# Mutating a minibinder against N-alpha-acetyltransferase 40

The target was N-alpha-acetyltransferase 40 from Mucorales fungi. Its binding site consisted of an exposed beta-strand edge flanked by helices, with hydrophobic patches interspersed with charged side chains.

Target sequence: MSRYDESYTGWNELGKRHEMLEPQTRYLIARSSTDPTDKKGFLSFQMTREETLDDYKMDNTAYCYEIQIEPHAQNQGLGGYLMNLLYQIGCHWKMDKVMLTVFKANQGAFRFYTDKLGFELDPISPSTCLPLYRAKKFDYDLLSKPCQHH

Starting 68-residue minibinder: MKWFVDGFGDYDPDDPDSDKPIFSIDSENVDESLSSDFEATEEELKEASEKARKAILEVYEHFYGKKQ

Modelled complex:
Amino acid sequence: MSRYDESYTGWNELGKRHEMLEPQTRYLIARSSTDPTDKKGFLSFQMTREETLDDYKMDNTAYCYEIQIEPHAQNQGLGGYLMNLLYQIGCHWKMDKVMLTVFKANQGAFRFYTDKLGFELDPISPSTCLPLYRAKKFDYDLLSKPCQHH
Amino acid sequence: MKWFVDGFGDYDPDDPDSDKPIFSIDSENVDESLSSDFEATEEELKEASEKARKAILEVYEHFYGKKQ
Repeated sequence: MSRYDESYTGWNELGKRHEMLEPQTRYLIARSSTDPTDKKGFLSFQMTREETLDDYKMDNTAYCYEIQIEPHAQNQGLGGYLMNLLYQIGCHWKMDKVMLTVFKANQGAFRFYTDKLGFELDPISPSTCLPLYRAKKFDYDLLSKPCQHH
Repeated sequence: MKWFVDGFGDYDPDDPDSDKPIFSIDSENVDESLSSDFEATEEELKEASEKARKAILEVYEHFYGKKQ
């Protein structure tokens, strides 16, 4: 009963703490070189298998779940630094792509990932695979950046 | 400005997807940082897992913890 109440309201402290401790979740944690407790930001991700437009193919994906940057560390390139680091990690582990969800309301983030970091709309993103009248009912899109494997 | 970035995750020896323990990542030598992880003993992996759990909880408290 209490879990339904908490999920019904969305976010809660116990749910977030439990989520962050999920065994499959991995972290890149940026910190001060002189004070390890001075966290500047973090990125959480998982290695997942994601559906593609081909019913017989799944993509191995380094999926970024969350990225948070301390306010006074913002606008110093840390977010892009962490995401590029995830891309390097994903490619090293031979993933097919790095992927993330972006809310349509956050047009700044969308442009940042696509213009500065080389991400693109994933083929399964609502805006890519659905006609406009259906796609506009979604408040998000999926961005991905393929790992270079020849 | 250079940041120090540490990679963390909980290690579960029974989960094949957790066979790559999390360790400090030198952002200027990512490939080298990742390639040295195959020789860890079970005790080293357990110690790394506890360190990861502690680091993750510190991040949770820093970004989502309530303060007066």

The binder paired its strand with the target's Y27, I29 and R31. Its first helix lay against the target's L85, I89 and H92, and its second against the target's M20, L21 and F42. Each variant was made from the baseline, meaning the best design so far. All structures and changes in binding here were predicted, not measured.

## D to I at position 10

With D to I at position 10, binding rose, per the model. The binder's loop aspartate had only grazed the target's P23 and T25, whereas isoleucine packed against L21 and P23, nonpolar neighbours that probably suited it better. This became the baseline.

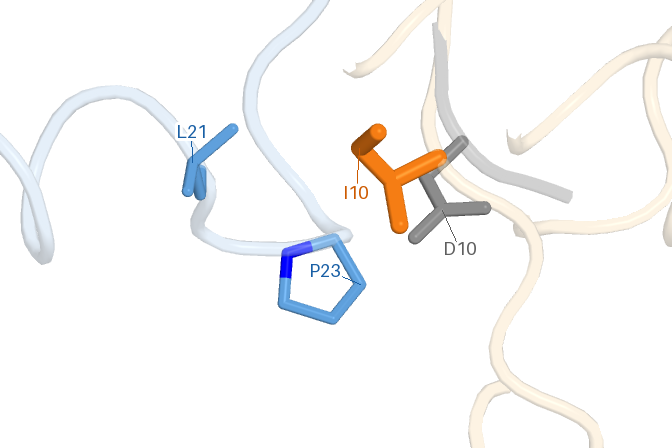
D to I at position 10 near target L21 and P23, with the old side chain gray, the new one orange and target residues blue. Dashes in these pictures mark polar contacts in a single prediction; the description keeps to bonds found in a majority of the models.

## D to Y at position 6

Predicted binding, given D to Y at position 6, dropped sharply. Tyrosine kept the backbone hydrogen bond to the target's I29 and lay against I29 and R31, but gave up aspartate's salt bridge to that arginine. Packing was apparently a poor substitute for the charge pair.

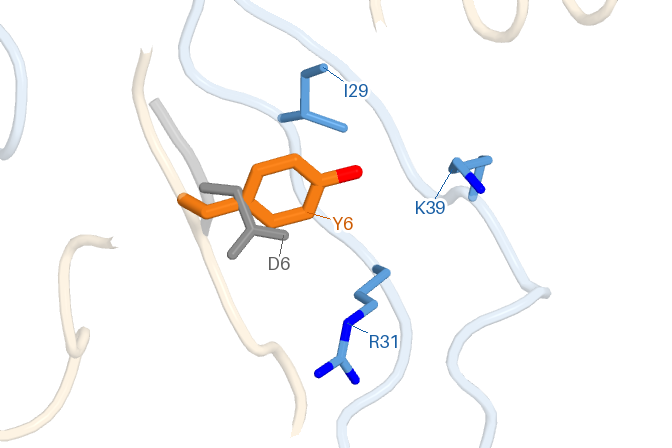
D to Y at position 6, with target I29, R31 and K39.

## F to Y at position 4

For modelled binding, F to Y at position 4 was beneficial. Both residues shared a backbone hydrogen bond with the target's R31 and rested on R31 and S33, so the local contacts did not explain the gain. A hydroxyl may simply have suited these polar surroundings. The mutation was kept.

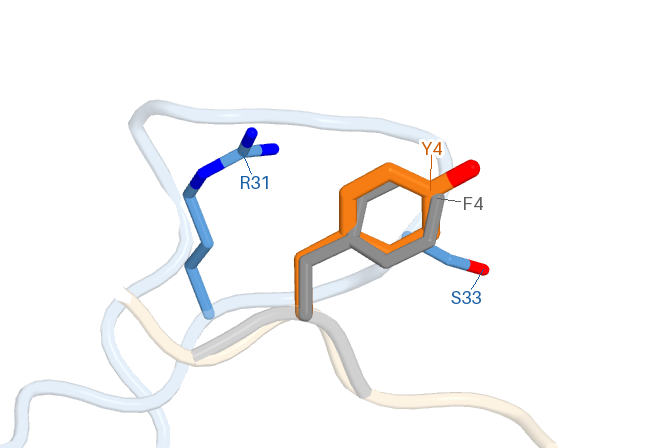
F to Y at position 4, with target R31 and S33.

## L to Y at position 34

In the variant with L to Y at position 34, predicted recognition of the target was far poorer than in the baseline. Leucine in the binder's first helix had fitted against the target's I89 and H92, and the variant could not be placed reliably. Tyrosine may have been too bulky.

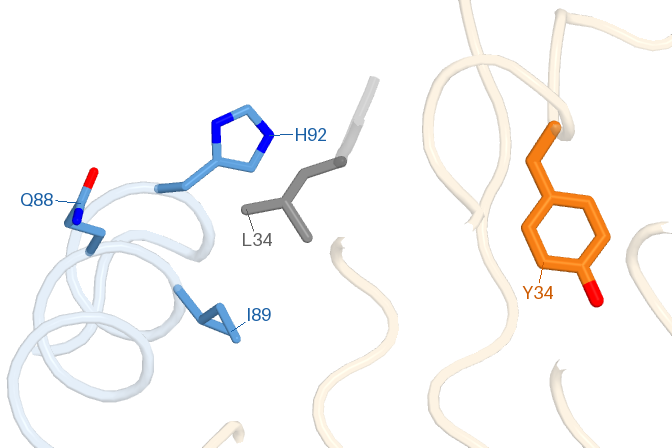
L to Y at position 34, overlaid on the baseline pose, with target Q88, I89 and H92.

## F to A at position 23

I'd call F to A at position 23 a loser for predicted binding. In this baseline, the loop phenylalanine covered the target's I89 and W93, while alanine made no lasting contact. Uncovering that hydrophobic patch was the likely cost.

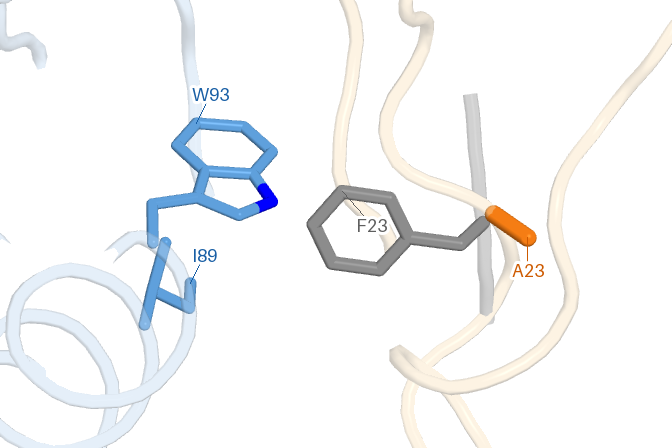
F to A at position 23, with target I89 and W93.

## A to T at position 55

With A to T at position 55, binding was expected to be much poorer. Alanine in the second helix had brushed the target's I29, and threonine only brushed I29 and R31, which explained little. A beta-branched residue may have strained the helix or crowded its neighbours.

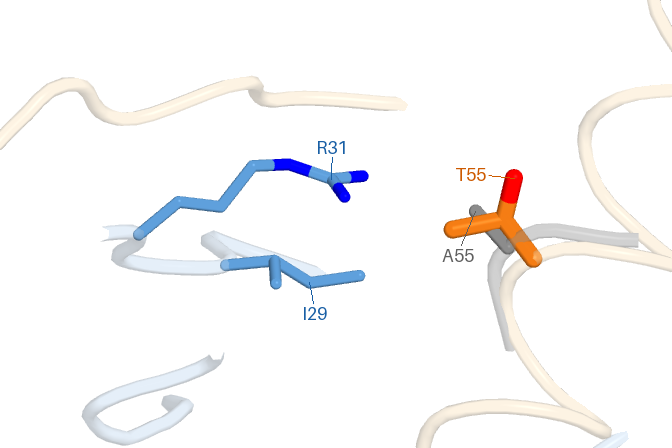
A to T at position 55, with target I29 and R31.

## G to L at 7, D to L at 19, S to D at 35, K to A at 66

This variant tried G to L at position 7, D to L at 19, S to D at 35 and K to A at 66; binding rose, per the model. Where the strand glycine had hardly reached the target, leucine packed against its L28, F45 and W93. The binder's L19 met the target's R26 and W93, replacing an aspartate without a regular partner.

The binder's D35 turned a glancing contact with the target's H92 into a hydrogen bond, while position 66 still only skimmed the target's E13. Burying more surface around the target's W93 plausibly helped, though no mutation was tested alone. All four entered the baseline.

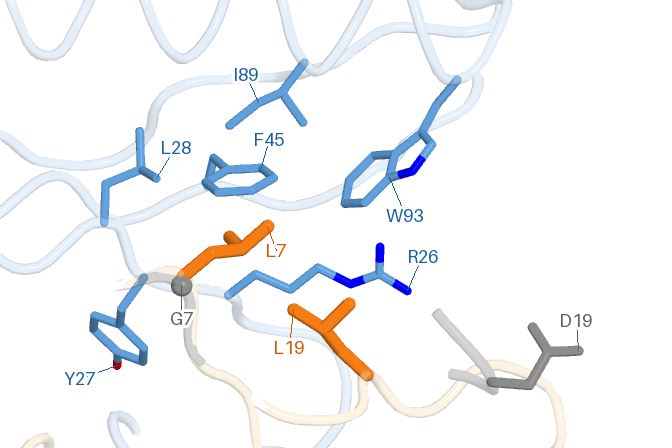
G to L at position 7 and D to L at 19, with target R26, L28, F45 and W93.

## W to E at 3, V to F at 5, I to M at 56, Y to M at 64

Given W to E at position 3, V to F at 5, I to M at 56 and Y to M at 64, computed binding fell steeply. No dependable pose emerged. The binder's W3 and V5 had filled the patch around the target's L78, Y81 and L82, its I56 had touched target M20 and Y27, and its Y64 had hydrogen-bonded to target E66 and Q68. Charge and extra bulk in the hydrophobic patch were reasonable suspects, but could not be separated from the helix changes.

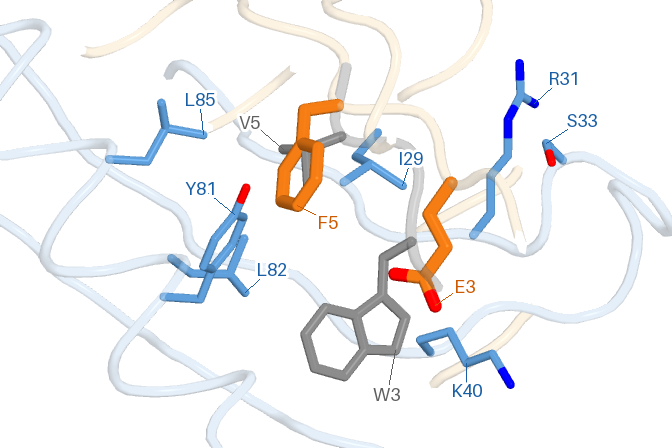
V to F at position 5 and W to E at 3, with target K40, Y81, L82 and L85.

## D to F at 6, I to F at 25, L to A at 34, Y to F at 64

For predicted binding, combining D to F at position 6, I to F at 25, L to A at 34 and Y to F at 64 was strongly detrimental. Position 6 lost its salt bridge to the target's R31, position 64 its hydrogen bonds to target E66 and Q68, and position 34 its packing against target I89 and H92. Loop position 25 shifted from the target's L85 to L28 and I89. The new rings all found contacts, but evidently did not make up for the losses.

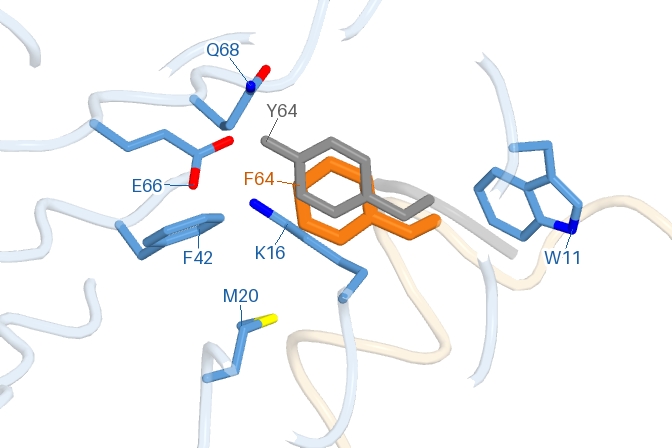
Y to F at position 64, with target K16, M20, F42, E66 and Q68.

## V to H at position 30

With V to H at position 30, modelled recognition was much poorer than in the baseline. Valine in the first helix had sat against the target's Q88 and I89, whereas histidine held no consistent contact. The larger, more polar ring probably fitted badly.

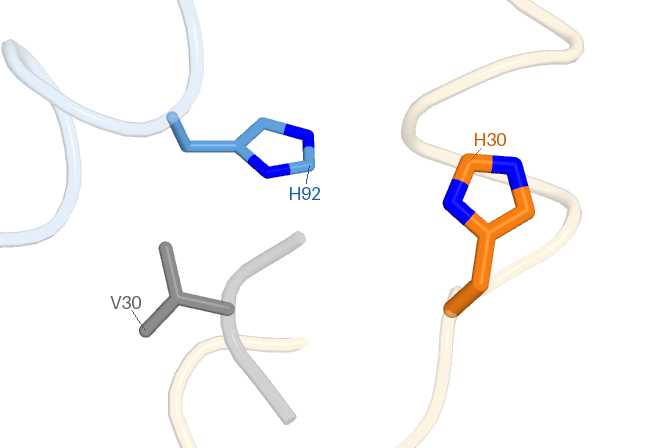
V to H at position 30, with the baseline overlaid on the variant's pose near target H92.

## R to M at position 53

I'd call R to M at position 53 neutral for predicted binding. Both side chains reached from the second helix to the target's L21, suggesting that arginine's aliphatic stem mattered more than its charge. The baseline kept arginine.

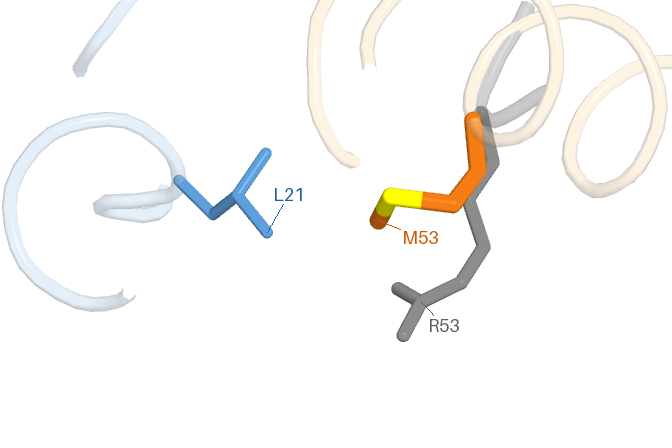
R to M at position 53, with target L21.

## W to Y at 3, Y to Q at 4, L to W at 19, F to L at 63

With W to Y at position 3, Y to Q at 4, L to W at 19 and F to L at 63, binding was expected to be poorer. Position 4 kept its contacts, but position 3 lost the target's Q76 and position 19 the target's W93. Leucine at 63 gave up the target's G41, F42 and E70 while picking up P71. Several packing losses may have added up.

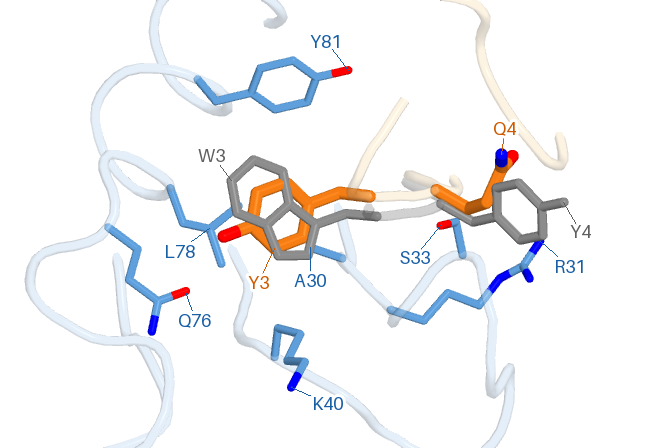
W to Y at position 3 and Y to Q at 4, with target R31, S33, K40, Q76, L78 and Y81.

## D to P at position 35

When D to P at position 35 was tried, binding dropped heavily, per the model. The hydrogen bond to the target's H92 disappeared, with nothing in its place. Proline lacks a backbone amide hydrogen, so it may also have distorted the binder's first helix.

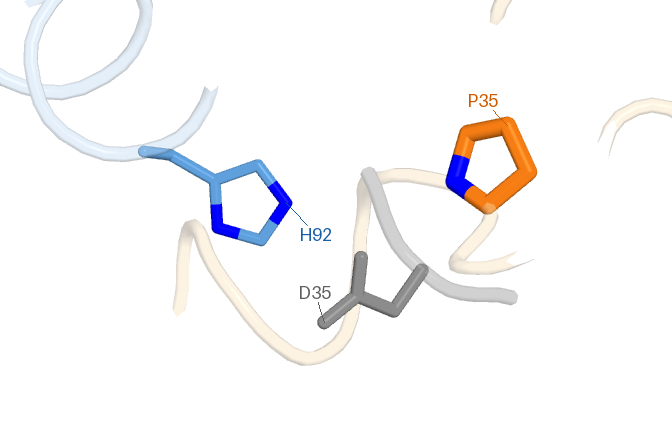
D to P at position 35, with target H92.

## K to N at 2, L to D at 19, A to T at 55, L to E at 57

Predicted binding, given K to N at position 2, L to D at 19, A to T at 55 and L to E at 57, fell sharply. The binder's N2 gained backbone hydrogen bonding with the target's S33, and its D19 formed a salt bridge to target R26 but left W93. Position 57 traded the target's R17 and L21 for M20. Threonine at 55 again made only faint contact and, having been costly alone in an earlier baseline, probably contributed.

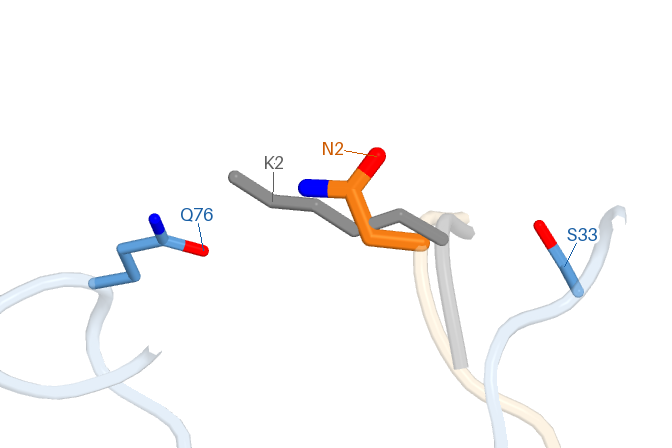
K to N at position 2, with target S33 and Q76.

## K to G at 2, F to A at 23, S to D at 27, L to E at 57

For computed binding, K to G at position 2, F to A at 23, S to D at 27 and L to E at 57 were very detrimental together. The contacts did not show why. The binder's G2 paired with the backbone of target S33, its D27 still hydrogen-bonded to target Y81, now through backbone, and its E57 formed a salt bridge with target R17. Position 23 had no stable target contact before or after, so any cost there may have involved the binder's own fold.

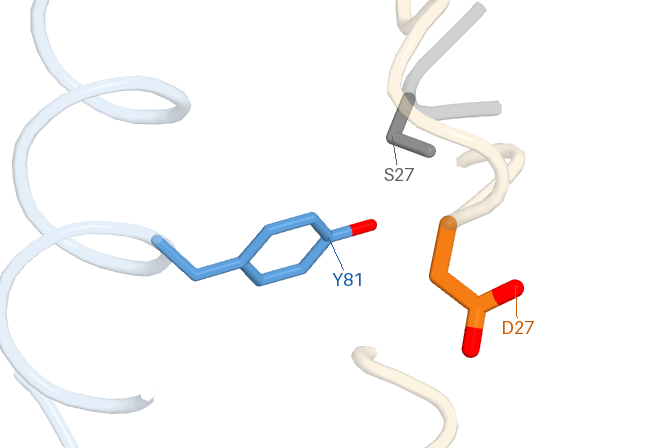
S to D at position 27, with the baseline overlaid on the variant's pose near target Y81.

## M to P at 1, Y to E at 4, I to R at 10, V to P at 30

In the variant with M to P at position 1, Y to E at 4, I to R at 10 and V to P at 30, predicted recognition was far below the baseline. Position 1 had little contact to lose, and the binder's E4 added a salt bridge to the target's R31. Position 10 moved from target L21 to P23, and position 30 swapped target I89 for L85. Losing the loop isoleucine and putting proline in a helix were both plausible causes.

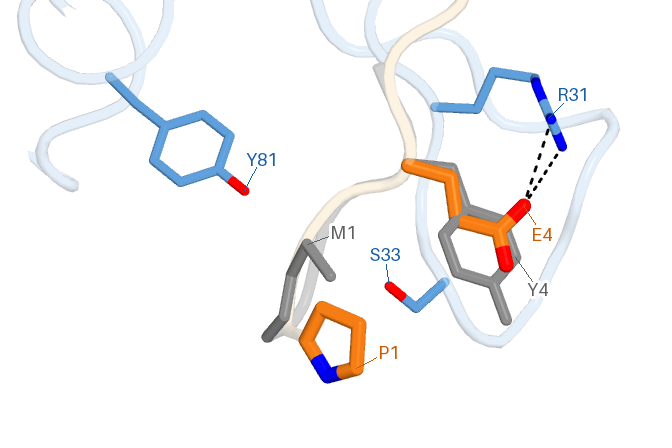
Y to E at position 4 and M to P at 1, with target R31, S33 and Y81.

## L to K at position 19

I'd call L to K at position 19 a big loser for predicted binding. The loop leucine had nestled against the target's R26 and W93, whereas lysine found no steady partner. Lost hydrophobic packing, perhaps compounded by repulsion from that arginine, was the likely reason.

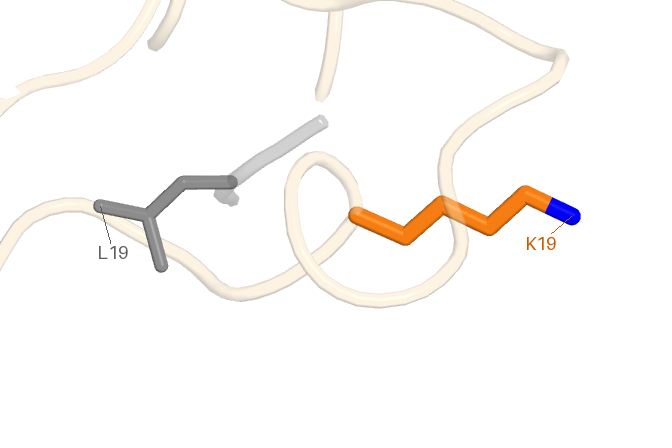
L to K at position 19, with the baseline overlaid on the variant's pose.

## V to I at 30, Y to E at 60, F to R at 63, A to R at 66

With V to I at position 30, Y to E at 60, F to R at 63 and A to R at 66, binding was expected to be far poorer. The pose was too uncertain to assign new contacts. The binder's Y60 had covered the target's K16, R17 and M20, and its F63 the surface around target F42 and I69. Replacing both rings with charges seemed a likelier cause than the conservative change at 30 or the peripheral one at 66, though none was isolated.

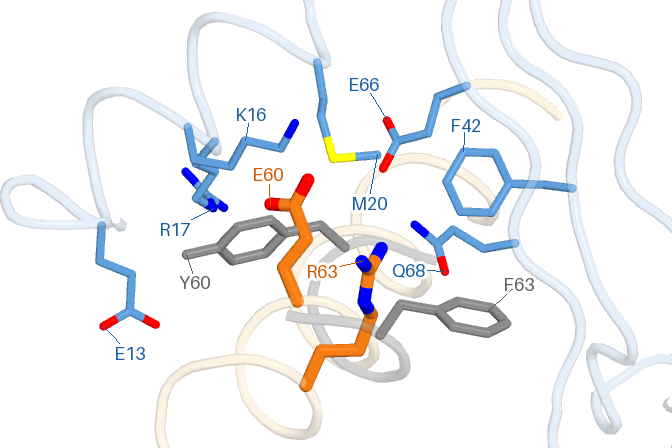
F to R at position 63 and Y to E at 60, overlaid on the baseline pose, with target K16, R17, M20, F42 and Q68.

## The final design and what the target wants

The best design carried F to Y at position 4, G to L at 7, D to I at 10, D to L at 19, S to D at 35 and K to A at 66. It was predicted to bind far better than the start, with a confidently modelled interface.

Final sequence: MKWYVDLFGIYDPDDPDSLKPIFSIDSENVDESLDSDFEATEEELKEASEKARKAILEVYEHFYGAKQ

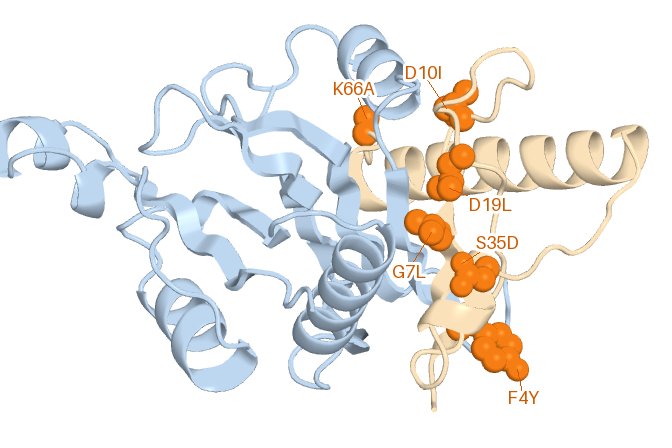
The final complex, with the target pale blue, the binder pale orange and side chains that differ from the start as orange spheres.

The predictions favored a binder strand paired along the target's Y27 to R31, with hydrophobic side chains at positions 3, 5 and 7 covering the surface from target L78 to W93. On the strand's other face, they preferred tyrosine at 4 and aspartate at 6, beside the target's R31. In the binder's loops, they favored aliphatic residues at 10 and 19, against the target's L21 and W93 respectively.

In the first helix, the favored arrangement was valine at 30, leucine at 34 and a hydrogen-bonding partner for the target's H92 at 35. In the second, it was alanine at 55, hydrophobic residues at 56, 57 and 59, and aromatics at 60, 63 and 64, the last hydrogen-bonded to target E66 and Q68. Apart from position 55, support for that second set came only from contacts and combined mutations. Position 53 tolerated methionine.

The predictions argued against larger rings at 30 or 34, trimming the phenylalanine at 23, proline in the first helix, and charges in place of hydrophobic contact residues. New salt bridges did not rescue the combined variants that formed them.